# Antibody variants against a RelE/ParE family toxin

The target is a type II toxin-antitoxin system RelE/ParE family toxin.

Target sequence: MSNDRYSIFWTSIAKQSYVNELDFIKYKWNLKEVEKFMHMVEHQLSLLSNNVLQGRLSVKTGIYKLMISKQTSLFYVYRKDKKQIDLLLFWNNSKNPKALKNLLSKFKS

Starting antibody Fv, with each chain numbered sequentially: VH: QVQLQESGPGLVKPSQTLSLTCSFSGFSLSTSLFRAGWIRQPSGKGLEWLAHIHSNDQKNYNPSLKSRLTISKDTSKNQVSLKITSVTAADTAVYFCARIRVLIQAFDSWGQGTLVTVSS VL: DIQMTQSTSSLSASVGDRVTITCRASQSIGVFLNWYQQKPGKAVKLLIYWTSLLHSGVPSRFSGSGSGTDYTLTISSLQQEDFATYFCQQLDNYSSTFGQGTKLEIK

Modelled complex:
Amino acid sequence: MSNDRYSIFWTSIAKQSYVNELDFIKYKWNLKEVEKFMHMVEHQLSLLSNNVLQGRLSVKTGIYKLMISKQTSLFYVYRKDKKQIDLLLFWNNSKNPKALKNLLSKFKS
Amino acid sequence: QVQLQESGPGLVKPSQTLSLTCSFSGFSLSTSLFRAGWIRQPSGKGLEWLAHIHSNDQKNYNPSLKSRLTISKDTSKNQVSLKITSVTAADTAVYFCARIRVLIQAFDSWGQGTLVTVSS
Amino acid sequence: DIQMTQSTSSLSASVGDRVTITCRASQSIGVFLNWYQQKPGKAVKLLIYWTSLLHSGVPSRFSGSGSGTDYTLTISSLQQEDFATYFCQQLDNYSSTFGQGTKLEIK
């Protein structure tokens, strides 16, 4: 029986950043590792949507962070009025934290 | 492995309500992060998306047809259903059901389709 | 709403040809462009999702590219089983629209 509390909404930045992570993994390793990463993301999103798992909240911004893997973090918010989770950004953890802060500032209101 | 099978009336008279059912096998509608939807294709024409229902029961409809459409799912029967009210000859088409996996944002599994003819 | 246009309704080609099918969106849709293959009497098949990602089990002769509003599906060396109708599709968080289709026929 499905217990999904939230639907998933993909922002434009989340879409592109997810594709960028797939491209990085394909370039660095291979297609099998891309498939493993995709399954890992799907599993984690399932746990989020069922309210079984919750990322770490930044009280200051209201943005949640979930470590998908050692390489990749997911940033997201809840839109409780829409029963929805907005995926904001798939971040490569090796990138500059200053660029991260700049990208996330685009979602704060 | 995932299979979808449409079931419909074949023939419907104008002004009546068309009811369609999609049965899933190899996949449970209790699964997370899916949508199921309906697409139709009039003879010799393109594909027209009608509606989809989310795993959490939220629904989205083609705006041009929204007033006539009702989509629902029954997890215990593993079925998704569509009703179209006040049908006309323009509703004659092959009707497909299909699954969307949220991660890939695409219809990754389709049924074979069922023909519905609206005729007096 | 977003309109998807496949300006070529029918295309003739021979086995072994390189074939390109085009699709245009009425506004920018980013990476959320999918391609499907339809053959009479068979279930519609997903080929490519998110512009360029090959679906599981699809032969590597299929590829997709594009950005903004202009997208292409390429078959690098056409096989007998590839004669079919090809549809592009945008699928966003709330709705979907399909192109009109391009029928690929034996020359």

Every structure and every effect on binding described here comes from computation, not from experiment.

## 1. Light F32Y

The starting design is the first parent. Light F32Y adds a hydroxyl to a CDR-L1 ring that rests against target W10 and K15. In the prediction, this change seems strongly unfavorable to binding. The tyrosine keeps K15 and hydrogen-bonds to the target S12 backbone, but leaves W10. Accommodating a hydroxyl at the ring's tip may cost more than the bond returns.

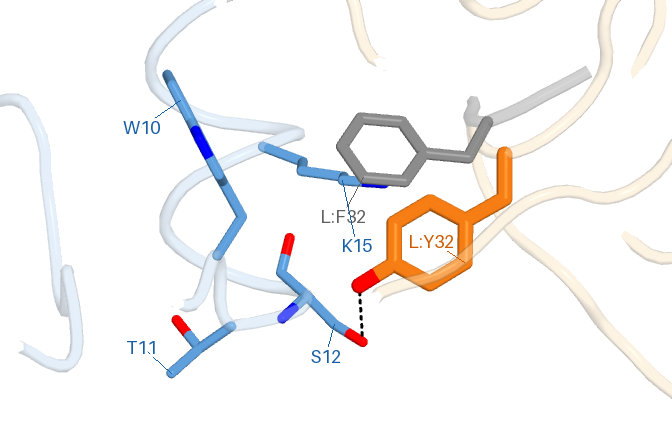
Light F32Y, with the old side chain in gray, the new one in orange, and target W10, S12 and K15 in blue. Only one of the repeated predictions is pictured each time, with dashes for its possible hydrogen bonds; the discussion ignores those that don't recur across predictions.

## 2. Light N93P

Light N93P replaces a CDR-L3 asparagine that touches target F9 and hydrogen-bonds to the W10 backbone. Predicted binding is severely impaired. The variant cannot be placed reliably on the target, so its contacts are unknown. Proline lacks a polar side chain for that bond and may also distort the loop.

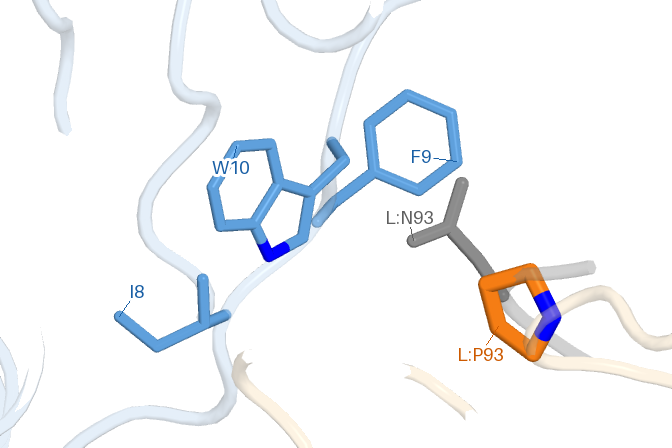
Light N93P near target I8, F9 and W10.

## 3. Heavy L33F

Heavy L33F enlarges a CDR-H1 residue lying against target I8, L45 and S46. In computed binding, this is a large step backward from the parent. The ring trades L45 for S49, and neighboring heavy S32 loses its hydrogen bonds to target S46 and N50. In this parent, the extra bulk may unseat the loop.

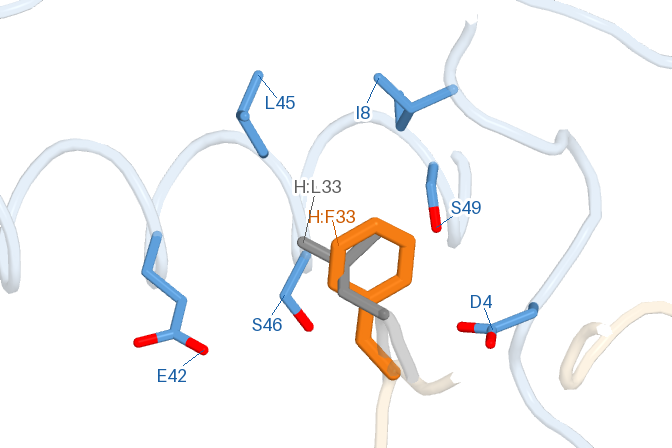
Heavy L33F among target I8, L45, S46 and S49.

## 4. Light W50I

Light W50I removes a CDR-L2 indole that contacts target W10, Y18 and V19. Predicted affinity rises, and this variant becomes the parent. Isoleucine retains only V19, while heavy S55 gains contact with target D4. Fewer local contacts do not explain a gain, though the smaller side chain may let the antibody settle more comfortably.

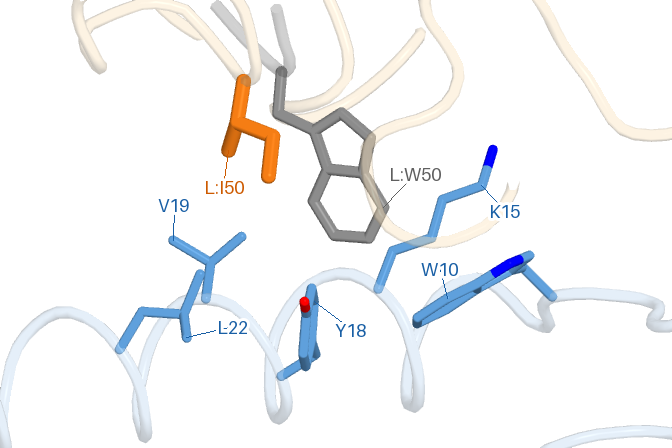
Light W50I beside target W10, Y18 and V19.

## 5. Heavy S32I

Heavy S32I replaces a CDR-H1 serine that, in the new parent, hydrogen-bonds to target D4 and touches S46. The modelled effect on binding is neutral, so the parent stays. Isoleucine meets target R5, S46, S49 and N50, but heavy-chain hydrogen bonds to D4 disappear. The added packing plausibly offsets the lost polar contacts.

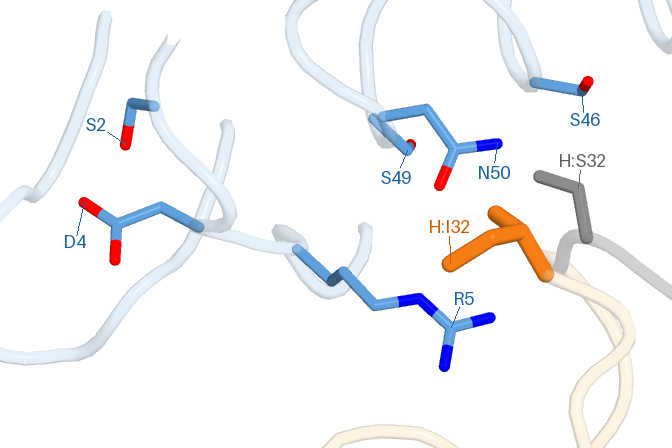
Heavy S32I with target D4, R5, S46, S49 and N50.

## 6. Heavy L33V

Heavy L33V shortens the leucine that contacts target I8, L45 and S46 and bonds through its backbone to D4. Carrying it, the antibody is expected to bind worse than the parent. Valine lies instead against target R5, S49 and N50, suggesting that it is too short to hold the hydrophobic patch at I8 and L45.

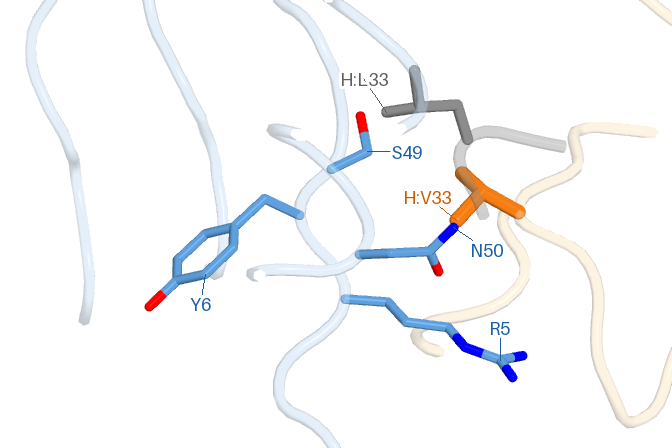
Heavy L33V near target R5, S49 and N50, with the parent laid onto the new pose.

## 7. Light N93L

Light N93L puts a similarly sized hydrocarbon in place of the amide that meets target F9 and the W10 backbone. The change appears highly unfavorable to predicted binding. As with proline, no dependable pose emerges. Together, the two variants suggest that the hydrogen bond to W10 matters, since neither side chain can supply it.

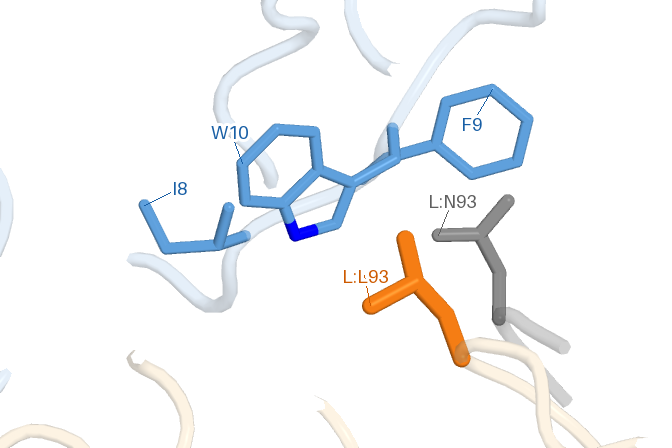
Light N93L laid onto the parent's pose, beside target I8, F9 and W10.

## 8. Light L53Y

Light L53Y replaces a CDR-L2 leucine that only grazes target L22. Modelled binding is improved, and the change is carried forward. Tyrosine lies against target L22, K26, L31 and V34, and hydrogen-bonds to the D23 side chain and the backbones of L22 and D23. Its longer reach and polar tip probably recruit a helical surface that leucine leaves unused.

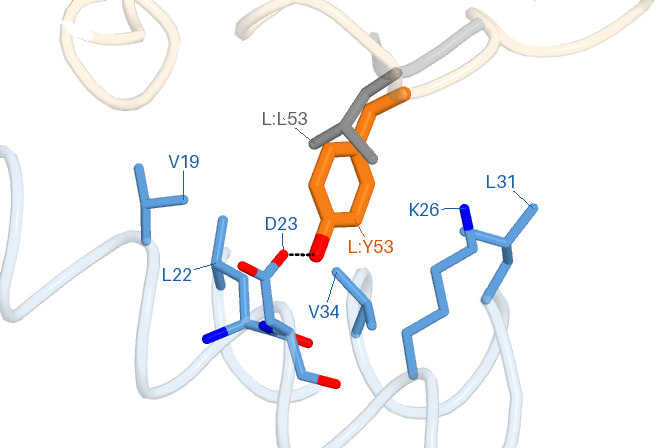
Light L53Y among target L22, D23, K26, L31 and V34.

## 9. Heavy S55T

Heavy S55T adds a methyl group to a CDR-H2 serine that touches and hydrogen-bonds to target D4. For predicted binding, this is neither a gain nor a loss, and serine stays. Threonine contacts target R5 instead, and heavy S32 also releases D4. Contacts with this terminal loop of the target seem readily exchanged.

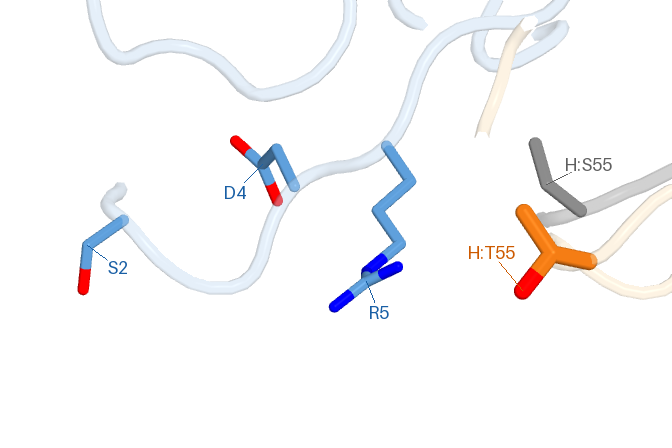
Heavy S55T near target S2, D4 and R5.

## 10. Light Y49E

Light Y49E substitutes an acid for a framework tyrosine resting on target M38. Computed affinity falls. Glutamate scarcely reaches M38, and a shorter, charged side chain is probably a poor replacement for an aromatic face against methionine.

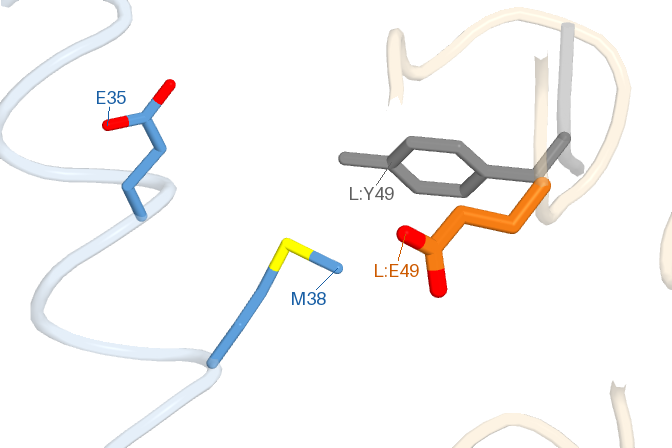
Light Y49E beside target E35 and M38.

## 11. Light F32W

Light F32W enlarges the ring that now contacts target K15, Y18 and V19. The predicted effect on binding is neutral, and the change is not kept. Tryptophan holds those partners and adds target W10, while heavy L103 loses target L45. There appears to be room for a larger ring but little reward for it.

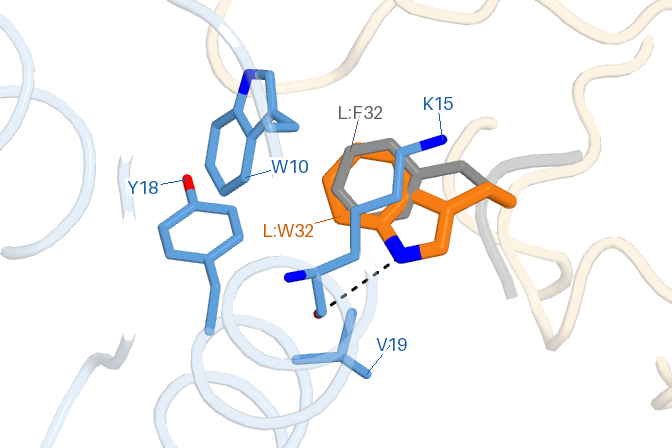
Light F32W with target W10, K15, Y18 and V19.

## 12. Heavy L103I and light N93D

Heavy L103I alters a CDR-H3 leucine nestled among target W10, Y18, V41, E42 and L45, while light N93D puts a charge beside target F9 and W10. With both, the antibody is predicted to bind like the parent, which is retained.

Isoleucine keeps a backbone hydrogen bond to target Y18 and contacts M38 and E42. Aspartate preserves the F9 contact and the bond to the W10 backbone, consistent with light 93 needing a short hydrogen-bond acceptor.

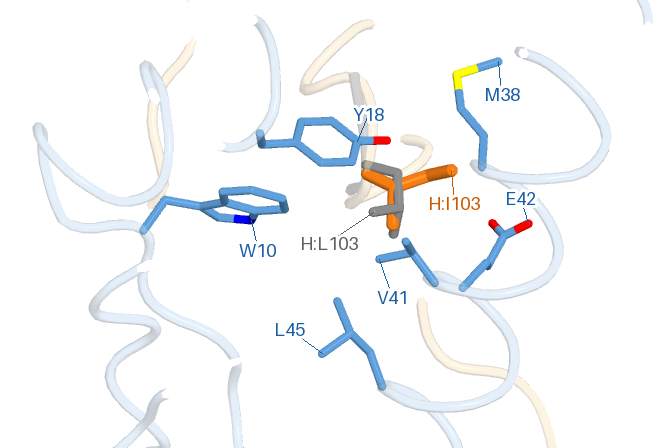
Heavy L103I among target W10, Y18, M38, V41, E42 and L45.

## 13. Heavy L33F and heavy L103V

Heavy L33F enlarges the leucine on target I8, L45 and S46, and heavy L103V shortens the one on target W10, Y18, V41, E42 and L45. The pair seems inconsequential for computed binding and is not adopted.

Valine's packing narrows to V41 and E42. Phenylalanine adds S49 and, unlike in variant 3, keeps L45. The smaller valine may make room for the ring, but the parent also differs, so compensation is unproven.

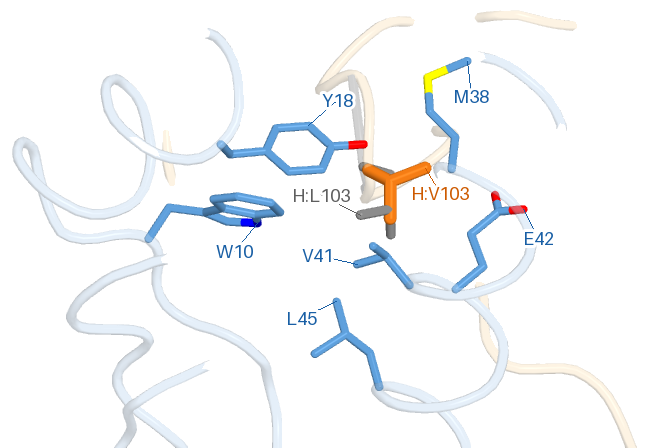
Heavy L103V near target Y18, V41, E42 and L45.

## 14. Heavy R101Y and light Y49L

Heavy R101Y replaces a CDR-H3 arginine that forms salt bridges with target E35 and E42, and light Y49L removes the ring on target M38. Binding is greatly impaired in the model. The new tyrosine touches E42 without pairing with its charge, and leucine only brushes M38. Both losses plausibly contribute, although their shares cannot be separated.

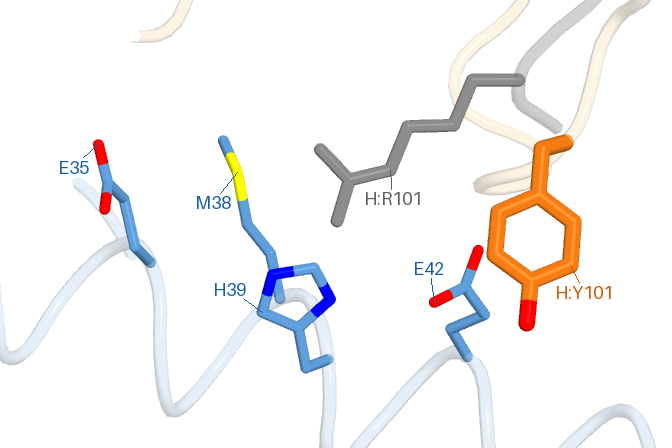
Heavy R101Y beside target E35, M38 and E42.

## 15. Heavy T31S and light F32S

Heavy T31S trims a CDR-H1 residue that hardly meets target S2, and light F32S removes the ring against target K15, Y18 and V19. In predicted binding, the pair improves on the parent, and both changes are carried forward.

Heavy S31 has no persistent target contact, whereas light S32 hydrogen-bonds to target K15. Heavy S32 gains target I8 and a bond to S49. The benefit could come from a small polar partner for lysine, a resettled CDR-H1, or both.

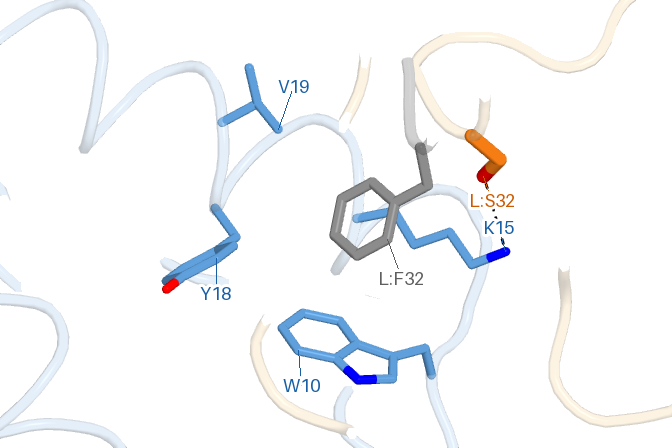
Light F32S with target W10, K15, Y18 and V19.

## 16. Heavy L103G and light N93D

Heavy L103G deletes the side chain now contacting target Y18, M38, V41 and E42, and light N93D again alters the partner of target F9 and W10. Expected affinity drops. Aspartate keeps the asparagine's contacts, but glycine makes only glancing ones, and heavy V102 loses target I8. Since aspartate is tolerated in variant 12, lost hydrophobic packing is the likelier cause.

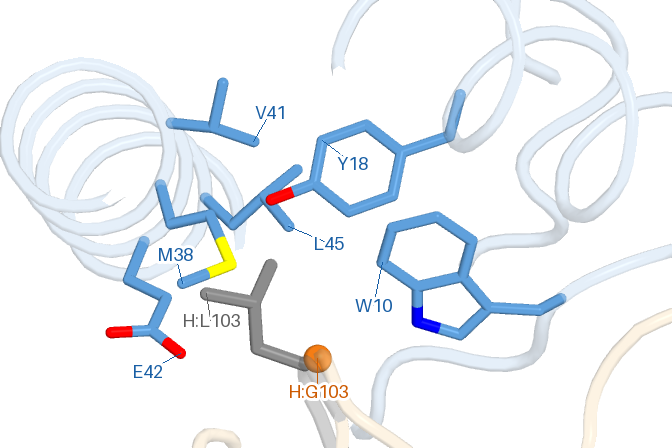
Heavy L103G among target W10, Y18, M38, V41 and E42.

## 17. Heavy L103I and heavy Q105E

Heavy L103I reshapes the same leucine, and heavy Q105E charges a CDR-H3 glutamine lying against target W10 and K15. The computed effect on binding is neutral, leaving the parent in place. Isoleucine trades target M38 for W10, while glutamate keeps its contacts and forms a salt bridge with K15. The cost of desolvating the charges, or the altered packing, may cancel that bridge's benefit.

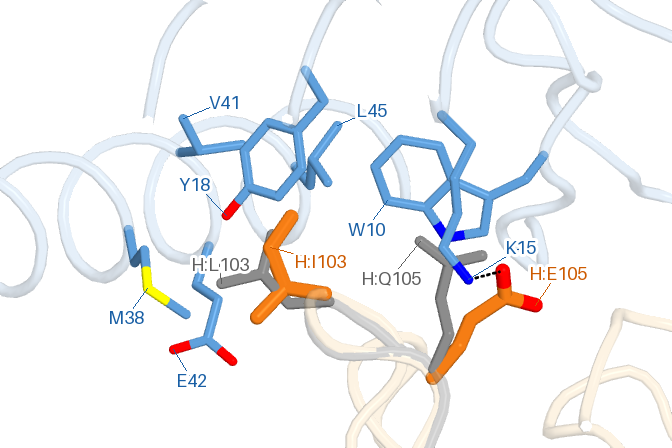
Heavy L103I and heavy Q105E with target W10, K15, Y18, M38 and E42.

## The best design and what the predictions favor

The best design is variant 15, which carries heavy T31S and light F32S, W50I and L53Y. It is predicted to bind far better than the starting design, and its interface is modelled with confidence.

Final sequence: VH: QVQLQESGPGLVKPSQTLSLTCSFSGFSLSSSLFRAGWIRQPSGKGLEWLAHIHSNDQKNYNPSLKSRLTISKDTSKNQVSLKITSVTAADTAVYFCARIRVLIQAFDSWGQGTLVTVSS VL: DIQMTQSTSSLSASVGDRVTITCRASQSIGVSLNWYQQKPGKAVKLLIYITSYLHSGVPSRFSGSGSGTDYTLTISSLQQEDFATYFCQQLDNYSSTFGQGTKLEIK

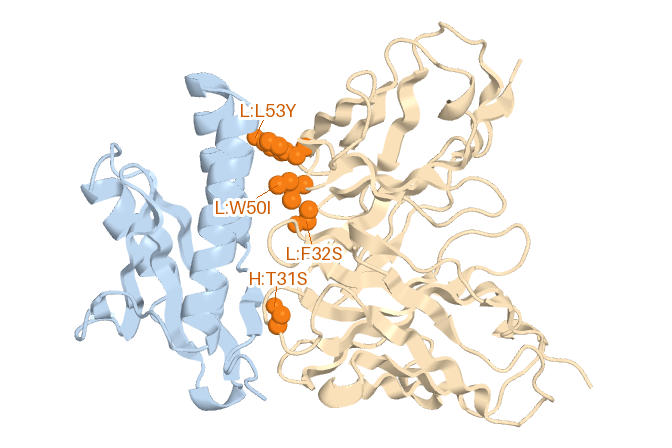
The whole final complex, with the target in pale blue, the antibody in pale orange, and side chains that differ from the start as orange spheres.

Along the target strand from S7 to W10, the predictions favor hydrogen bonding to the backbone. Light 93 is best a short acceptor, asparagine or apparently aspartate. CDR-H2 and heavy R35 and V102 also engage this strand, though their contributions are largely untested.

Against the target helices, they favor an aliphatic side chain at heavy 103, leucine at heavy 33, and tyrosine at light 49 over target M38. Tyrosine at light 53 extends the interface to target L22 and D23, while isoleucine is preferred to tryptophan at light 50. Arginine at heavy 101 suits target E42, and serine at light 32 suits target K15, although both conclusions rest on paired changes.

The predictions disfavor proline or leucine at light 93, tyrosine at light 32, glutamate at light 49, and probably glycine at heavy 103. They also argue against valine or phenylalanine as a lone change at heavy 33, and against giving up heavy R101 and light Y49 together. Exchanging contacts around target D4 and R5 brings no predicted benefit in itself.